# Shaping a minibinder against a bacterial phosphohistidine phosphatase

The target was a bacterial phosphohistidine phosphatase, a type of enzyme that removes phosphate from histidine. The site was a helix and the long loop that follows it.

Target sequence: MTKRIYFLRHAQAESSYEYQDRDRPLTELGRSQAAVIGSYFKEKNLVLDKILSSSAVRTTQTLDHLGLDTSKSSVSVEPRLYNADEKMLEQFFMTLENTVNSVLVIGHNPGLFHAAYAYSKESDNCTVFSYDLAMLCVFEANFEHWADFAERKIRCIDIIHPNITTTPDFSSKFA

Starting binder, a 69-residue minibinder: MSDEPLEKEEMKRRVRERFPGYEVVDVPGMPLAFALRNPRTGRSVDLYPVPPADLEEFFAYLRRVAPYL

Structure prediction before any mutation:
């Protein structure tokens, strides 16, 4: 069964000197970055069965400013994603209901980067070497049940960089 | 060889050597990260050290990204 996993780093947030870190809201630029990512989902008519967001204000605001209709999505705001490493992210995946075929994770570095780096290296497509603000990585994975996520075959199929004018060319990857 | 990432300061040194028109700086609040920054535009990309086995691919990636910073 083919699954879609979307990793999204929160968009640009205000300086921490005015706010406790967890409470830092998006900047005006950050809201624009989120809207660009939202357009990707809308233009491709992508379905999201599950959305996992960190509980930080900047991640929940990133979700809000995607501008998506989430009425058919299961949305979970998870305090454990605030500083999750790649192993914690894997634990979240392993507990997803098997009816979930598409999941968006909105989170933070370094955990989001380390997971994306590791997953992208599992196929010979393209290795993810950076994870910028509001960057979206799209993975396609094949496995039977989420509890068996460790047995996955996974590849990166798209990267969206709202802060850089070009993305890595995936058209030359092996089929 | 080692599958551990290079030490951050060694990684920064290698990036600085290969990208002399750019700045290699720390990222405030992210002690594991550093950044390749274009001083003319102020744009940057955040980076993390990689294992030696990934260095060629890592630098190939940076060569593709750097002109667009």
């Amino acid at each position: 069964m083919t699954k879609r996993i979307y990793f999204l780093r929160h968009a640009q947030a205000e300086s921490s000197y005015e706010y406790q870190d967890r409470d830092r809201p998006l900047t005006e630029l950050g809201r624009s970055q989120a809207a660009v990512i939202g357009s990707y989902f809308k233009e491709k008519n992508l379905v999201l069965d599950k959305i996992l967001s960190s509980s930080a204000v900047r991640t929940t605001q990133t979700l809000d400013h995607l501008g998506l209709d989430t009425s058919k999505s299961s949305v979970s705001v998870e305090p454990r994603l605030y500083n999750a490493d790649e192993k914690m992210l894997e634990q979240f995946f392993m507990t997803l209901e098997n009816t979930v075929n598409s999941v968006l994770v909105i989170g933070h570095n370094p955990g989001l980067f380390h997971a994306a780096y590791a997953y992208s290296k599992e196929s010979d497509n393209c290795t993810v070497f950076s994870y910028d603000l509001a960057m979206l990585c799209v993975f396609e994975a094949n496995f039977e049940h989420w509890a068996d996520f460790a047995e996955r075959k996974i590849r990166c199929i798209d990267i969206i960089h709202p802060n850089i004018t070009t993305t890595p060319d995936f058209s030359s990857k092996f089929a | 060889m080692s599958d551990e990432p290079l030490e951050k300061e060694e990684m920064k040194r290698r990036v600085r050597e290969r990208f002399p028109g750019y700045e290699v700086v720390d990222v405030p609040g992210m002690p594991l990260a550093f950044a390749l920054r274009n001083p003319r535009t102020g744009r940057s990309v955040d980076l993390y050290p990689v294992p030696p086995a990934d260095l060629e691919e890592f630098f190939a990636y940076l060569r593709r990204v750097a002109p667009y910073l």

All structures and binding changes here were computed, not measured in the lab.

At the start, binder Y48 rested against the target helix at P110 and F113, while binder V50, E57, F58 and Y61 gathered around F129 in the target loop. Binder D46 and D54 formed salt bridges with target R9 and K121, respectively. Each variant was made from, and compared with, the best design so far.

## Helix 2 and the loop at position 30

Per the model, F58I, in binder helix 2, probably lowered affinity sharply. The phenylalanine had lain against target F129, and with isoleucine no reliable complex emerged. A branched aliphatic side chain may have been a poor substitute for ring-to-ring contact.

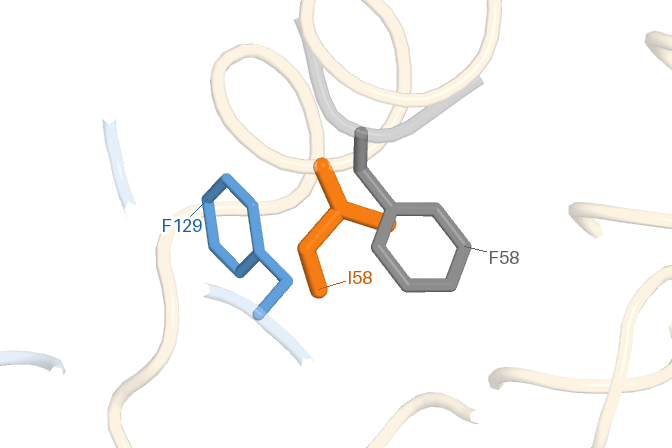
F58I beside target F129, with the old side chain in gray, the new one in orange and target residues in blue. These views use one predicted model apiece and draw its polar contacts as dashes; a bond that most other predictions lack is treated as absent in the text.

The predicted verdict on M30D, in a binder loop, was improved binding. Methionine had grazed target R9 and N109, and aspartate only brushed N109 and P110, so the contacts did not explain the gain. M30D was carried forward.

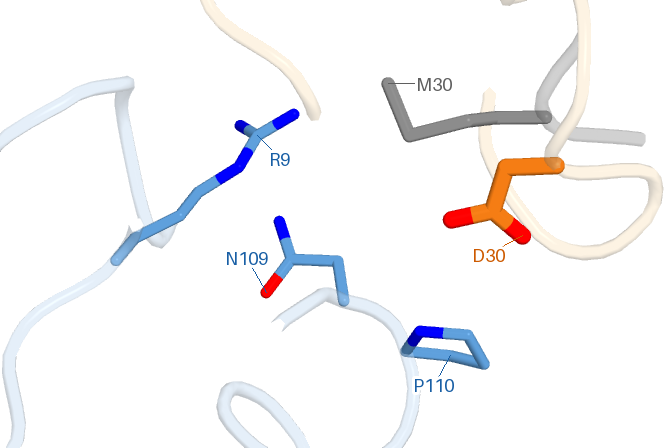
M30D near target R9, N109 and P110.

Modeled binding by the Y61N+Y68E variant, with both edits in helix 2, trailed far behind that of the best design so far. Binder Y61 had touched target F129 and S130 and hydrogen-bonded to S130, while Y68 had touched I164 and hydrogen-bonded to T166. The variant could not be placed with confidence. Losing aromatic surface was a plausible cause, but neither edit could be blamed alone.

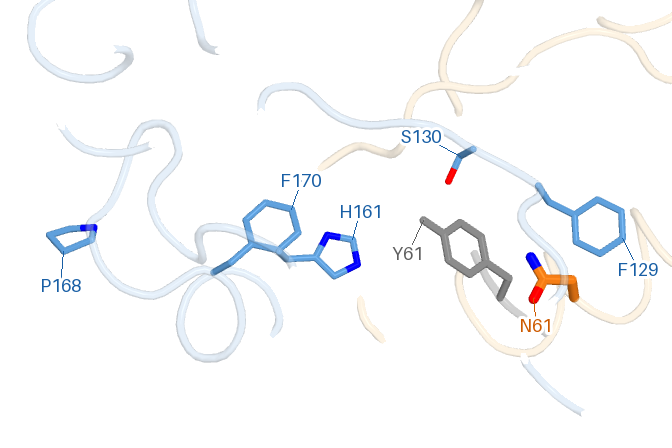
Y61N with target F129, S130 and nearby residues.

## Around the target helix

The modeled complex suggested that D54L, in helix 2, left binding about the same. Aspartate had hydrogen-bonded to target Y117, paired with K121 and touched F129. Leucine offered only nonpolar contact with Y117 and F129, and the binder shifted, losing its links to target R9 and P110. Hydrophobic packing may have offset the lost polar bonds. The edit was not kept.

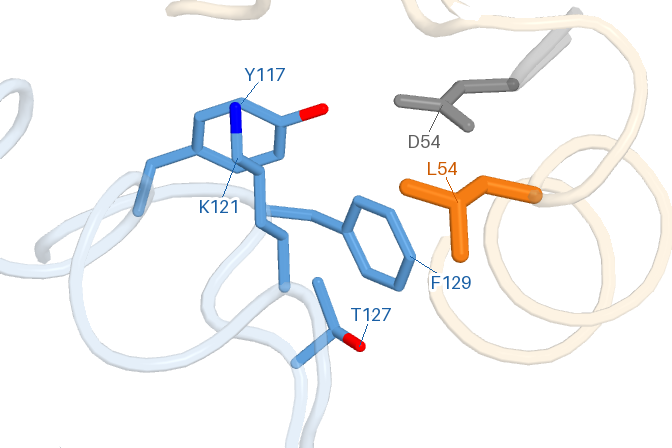
D54L among target Y117, K121, T127 and F129.

Per the model, the loop edit P51F probably boosted affinity greatly. Proline had hardly reached target Y117, whereas phenylalanine lay against it and added a hydrogen bond through the binder backbone. Replacing proline both supplies a backbone NH and, here, a broad ring, and either could have helped. Binder V50 and D54 also closed in on Y117, while the D46 salt bridge and Y68's contacts disappeared. P51F was carried forward.

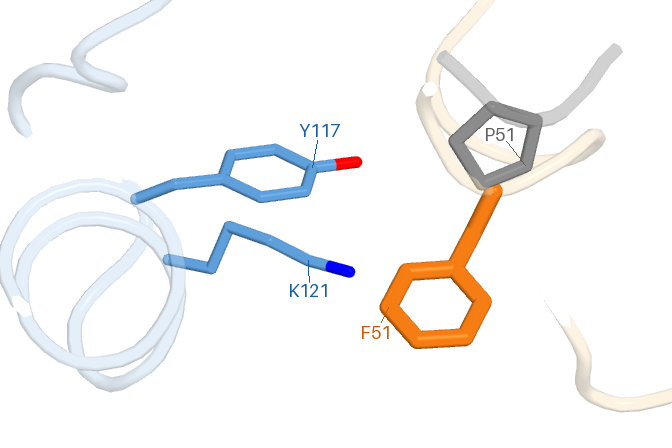
P51F beside target Y117 and K121.

The predicted verdict on R64V, in helix 2, was essentially unchanged binding. Arginine had no lasting partner, and valine reached target F170. That extra nonpolar contact apparently counted for little, and R64 stayed.

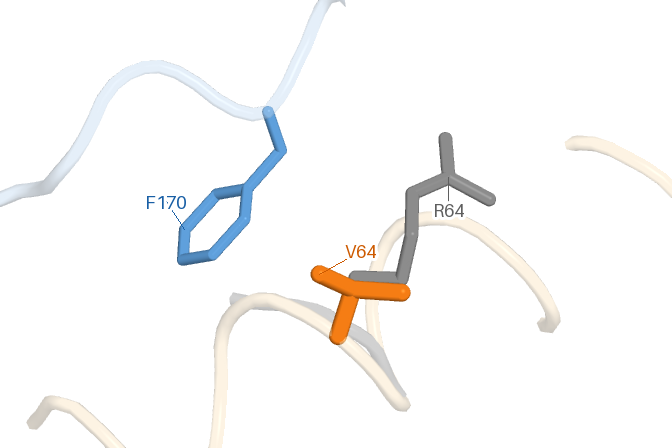
R64V near target F170.

Predicted binding by the S44V+Y48L variant surpassed that of the best design so far. Position 44, in binder strand 3, made no stable target contact with either side chain. In the following loop, Y48 had touched target N109, P110 and F113, whereas leucine met F113, H114 and Y117.

The binder shifted: D30 settled against target P110 and hydrogen-bonded to H114, L32 moved from P110 to H114, and D54 lost its salt bridge with K121. The smaller leucine may have let the binder seat better along the helix, although neither edit was tested alone. Both were carried forward.

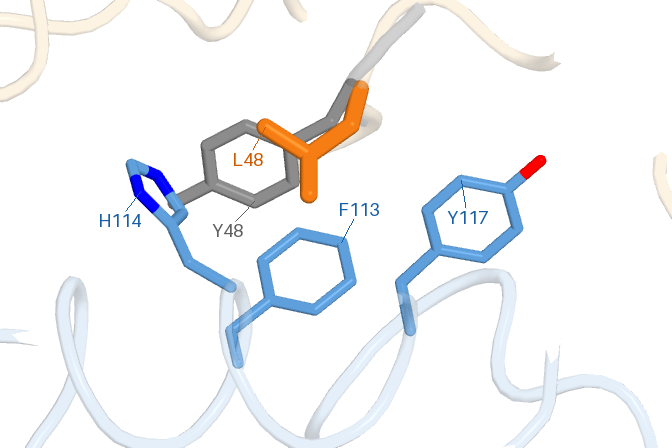
Y48L with target F113, H114 and Y117, the old binder laid onto the new pose.

The modeled complex suggested that L48V loosened binding considerably. Valine still touched target F113 and Y117 but no longer reached H114. Binder D54 also lost packing with Y117 and E122, and E57 lost its hydrogen bond to the backbone of target N125. Valine, one carbon shorter than leucine, was probably too small to span this patch.

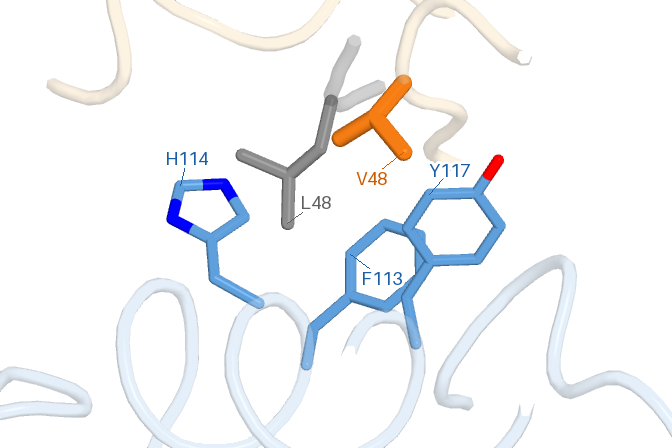
L48V facing target F113, H114 and Y117.

## Helix 2 and the target's loop and tail

Per the model, F58Q probably lowered affinity steeply. Glutamine still touched target F129, but binder A53 and D54 lost contacts around target E122 and Y117. Together with F58I, this suggested that the aromatic ring helped hold helix 2 in position, which merely reaching F129 did not achieve.

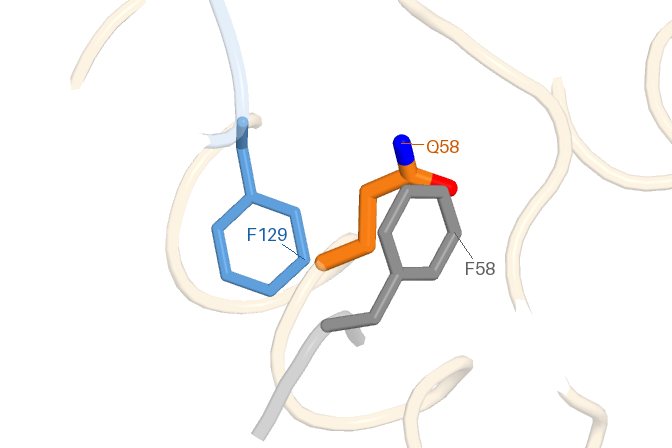
F58Q beside target F129.

The predicted verdict on Y68W, in helix 2, was greatly reduced binding. By this stage the tyrosine had no regular target contact. Tryptophan found F174 in the target's tail, but the binder moved, and A53 and D54 lost contacts with target E122 and Y117. The peripheral contact seemed to come at the expense of central ones.

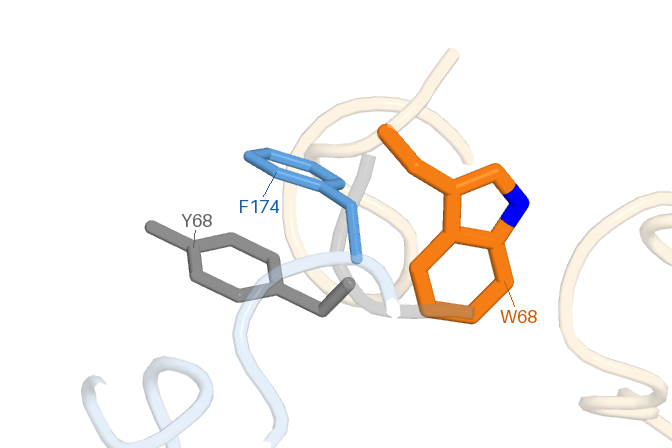
Y68W near target F174, the old binder laid onto the new pose.

## The binder loops and their surroundings

Modeled binding by the D30T variant fell far short of that of the best design so far. Aspartate had rested on target P110 and hydrogen-bonded to H114, while threonine gave no dependable pose. Its short, neutral side chain probably could not replace a carboxylate beside the histidine.

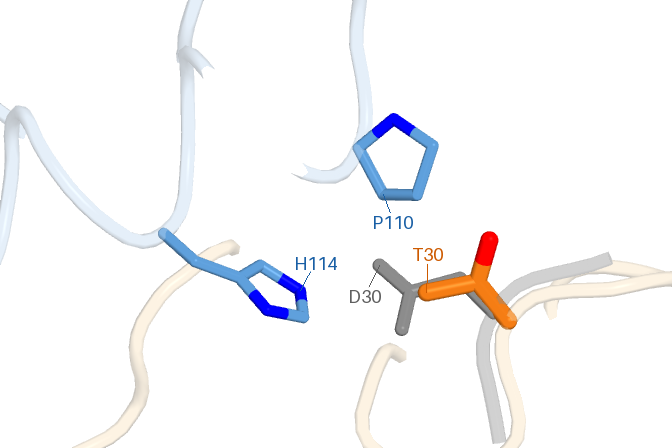
D30T near target P110 and H114, the variant laid onto the earlier design's pose.

The modeled complex suggested that the loop edit V50M weakened binding markedly. Methionine touched target Y117 and F129 just as valine had, but binder A53 and D54 lost their hold on target E122. The longer side chain may have crowded the space between the two rings and displaced the start of helix 2.

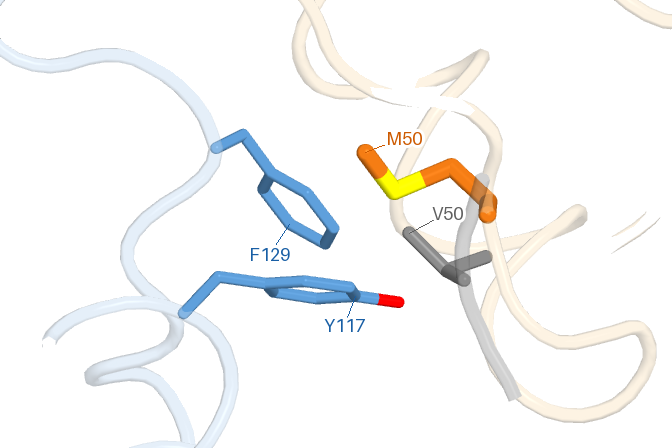
V50M with target Y117 and F129.

## Along helix 2

Per the model, R64D probably lowered affinity by a wide margin. Neither side chain held a target contact, and the only loss was binder D54's packing with target E122, which hardly explained the drop. Since valine had been tolerated earlier, the trouble may have been aspartate's negative charge or its weak tendency to form helices.

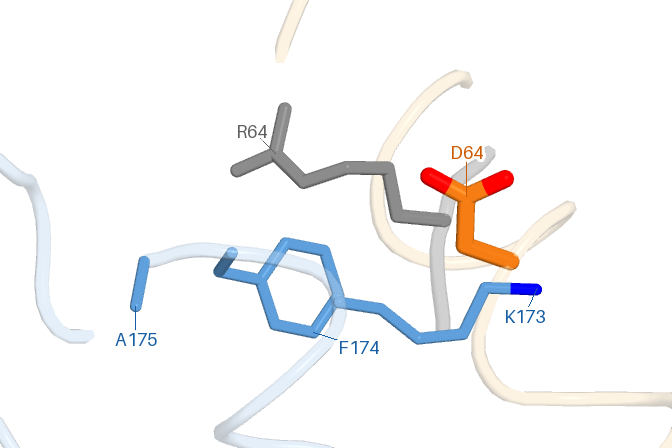
R64D near target K173, F174 and A175.

The predicted verdict on F58I, now made in the updated binder, was greatly reduced binding. Phenylalanine had still been resting on target F129, and isoleucine again produced no trustworthy complex. The gains elsewhere had apparently not made the ring dispensable.

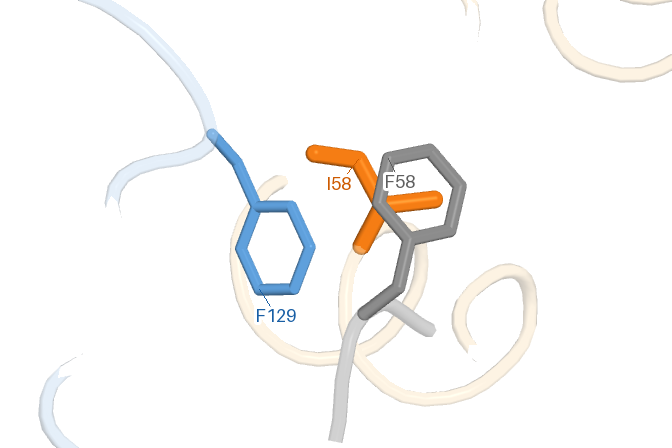
F58I beside target F129.

Predicted binding by the D54E variant lagged far behind that of the best design so far. Aspartate had nestled among target Y117, E122 and F129, hydrogen-bonding to Y117 and the E122 backbone. Glutamate kept the Y117 bond and formed a salt bridge with K121, but gave up the rest. Binder F51 also lost Y117, and A53 lost E122. Leucine, which branches where aspartate does, had been tolerated in an earlier design, so length may have mattered more than charge.

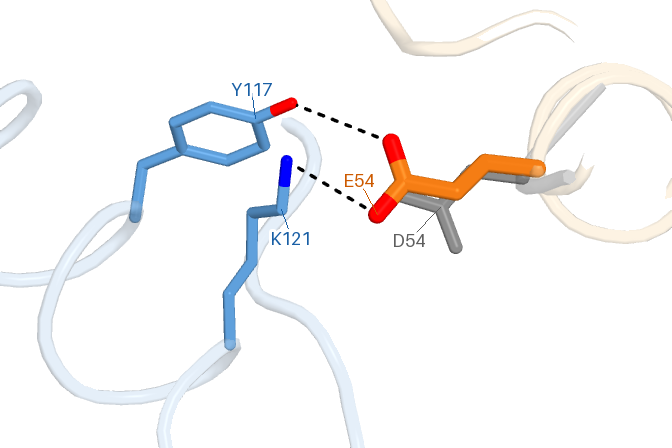
D54E with target Y117 and K121, the old binder laid onto the new pose.

## The patch around target H114

The modeled complex suggested that L32E+L48M, both in binder loops, loosened binding substantially. E32 kept leucine's contact with target H114 and added a hydrogen bond, while M48 retained F113 and H114 but lost Y117. Binder D54 regained the K121 salt bridge, yet F51's backbone bond to Y117 vanished, as did contacts from A53 and D54 to target E122. The new polar bonds apparently could not compensate, though the two edits' effects could not be separated.

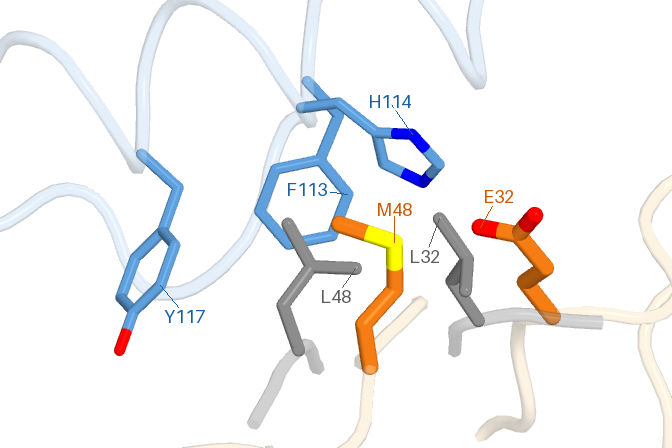
L32E+L48M with target F113, H114 and Y117.

Per the model, D30L probably cut affinity drastically. Aspartate had touched target P110 and hydrogen-bonded to H114, and with leucine no convincing complex formed. Leucine has a similar shape but cannot make that bond. With methionine and threonine also faring worse than aspartate, the carboxylate seemed to be what mattered.

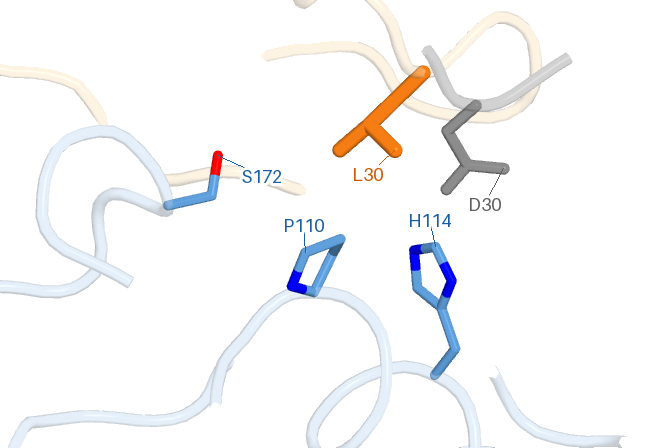
D30L near target P110, H114 and S172.

## What the target wants from a binder

The best design overall carried M30D+S44V+Y48L+P51F. Its interface was modeled with confidence, and its predicted binding was far better than that of the start.

Final binder: MSDEPLEKEEMKRRVRERFPGYEVVDVPGDPLAFALRNPRTGRVVDLLPVFPADLEEFFAYLRRVAPYL

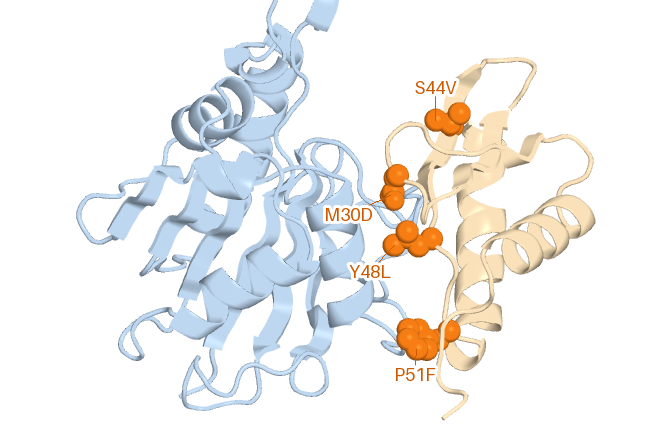
The final complex, with the target in pale blue, the binder in pale orange and side chains that differ from the start as orange spheres.

Along the target helix, the predictions favored aspartate at binder position 30, beside P110 and H114, and phenylalanine at 51, against Y117. Leucine at 48, introduced along with V44, spanned target F113, H114 and Y117. Around target F129, they favored a compact valine at binder position 50, an aromatic ring at 58 and the short aspartate at 54, which also bonded to Y117 and the E122 backbone. Binder L32, E57 and Y61 contributed further contacts, with target H114, T127 and S130 respectively, but were never changed on their own.

The predictions argued against removing the ring at binder position 58 or the carboxylate at 30, shortening 48, lengthening 50 or 54, and placing aspartate at 64. Reaching toward the target's tail brought no predicted benefit, and variants that regained the K121 salt bridge fared worse. A new contact was generally a poor trade when it disturbed the fit around target Y117 and E122.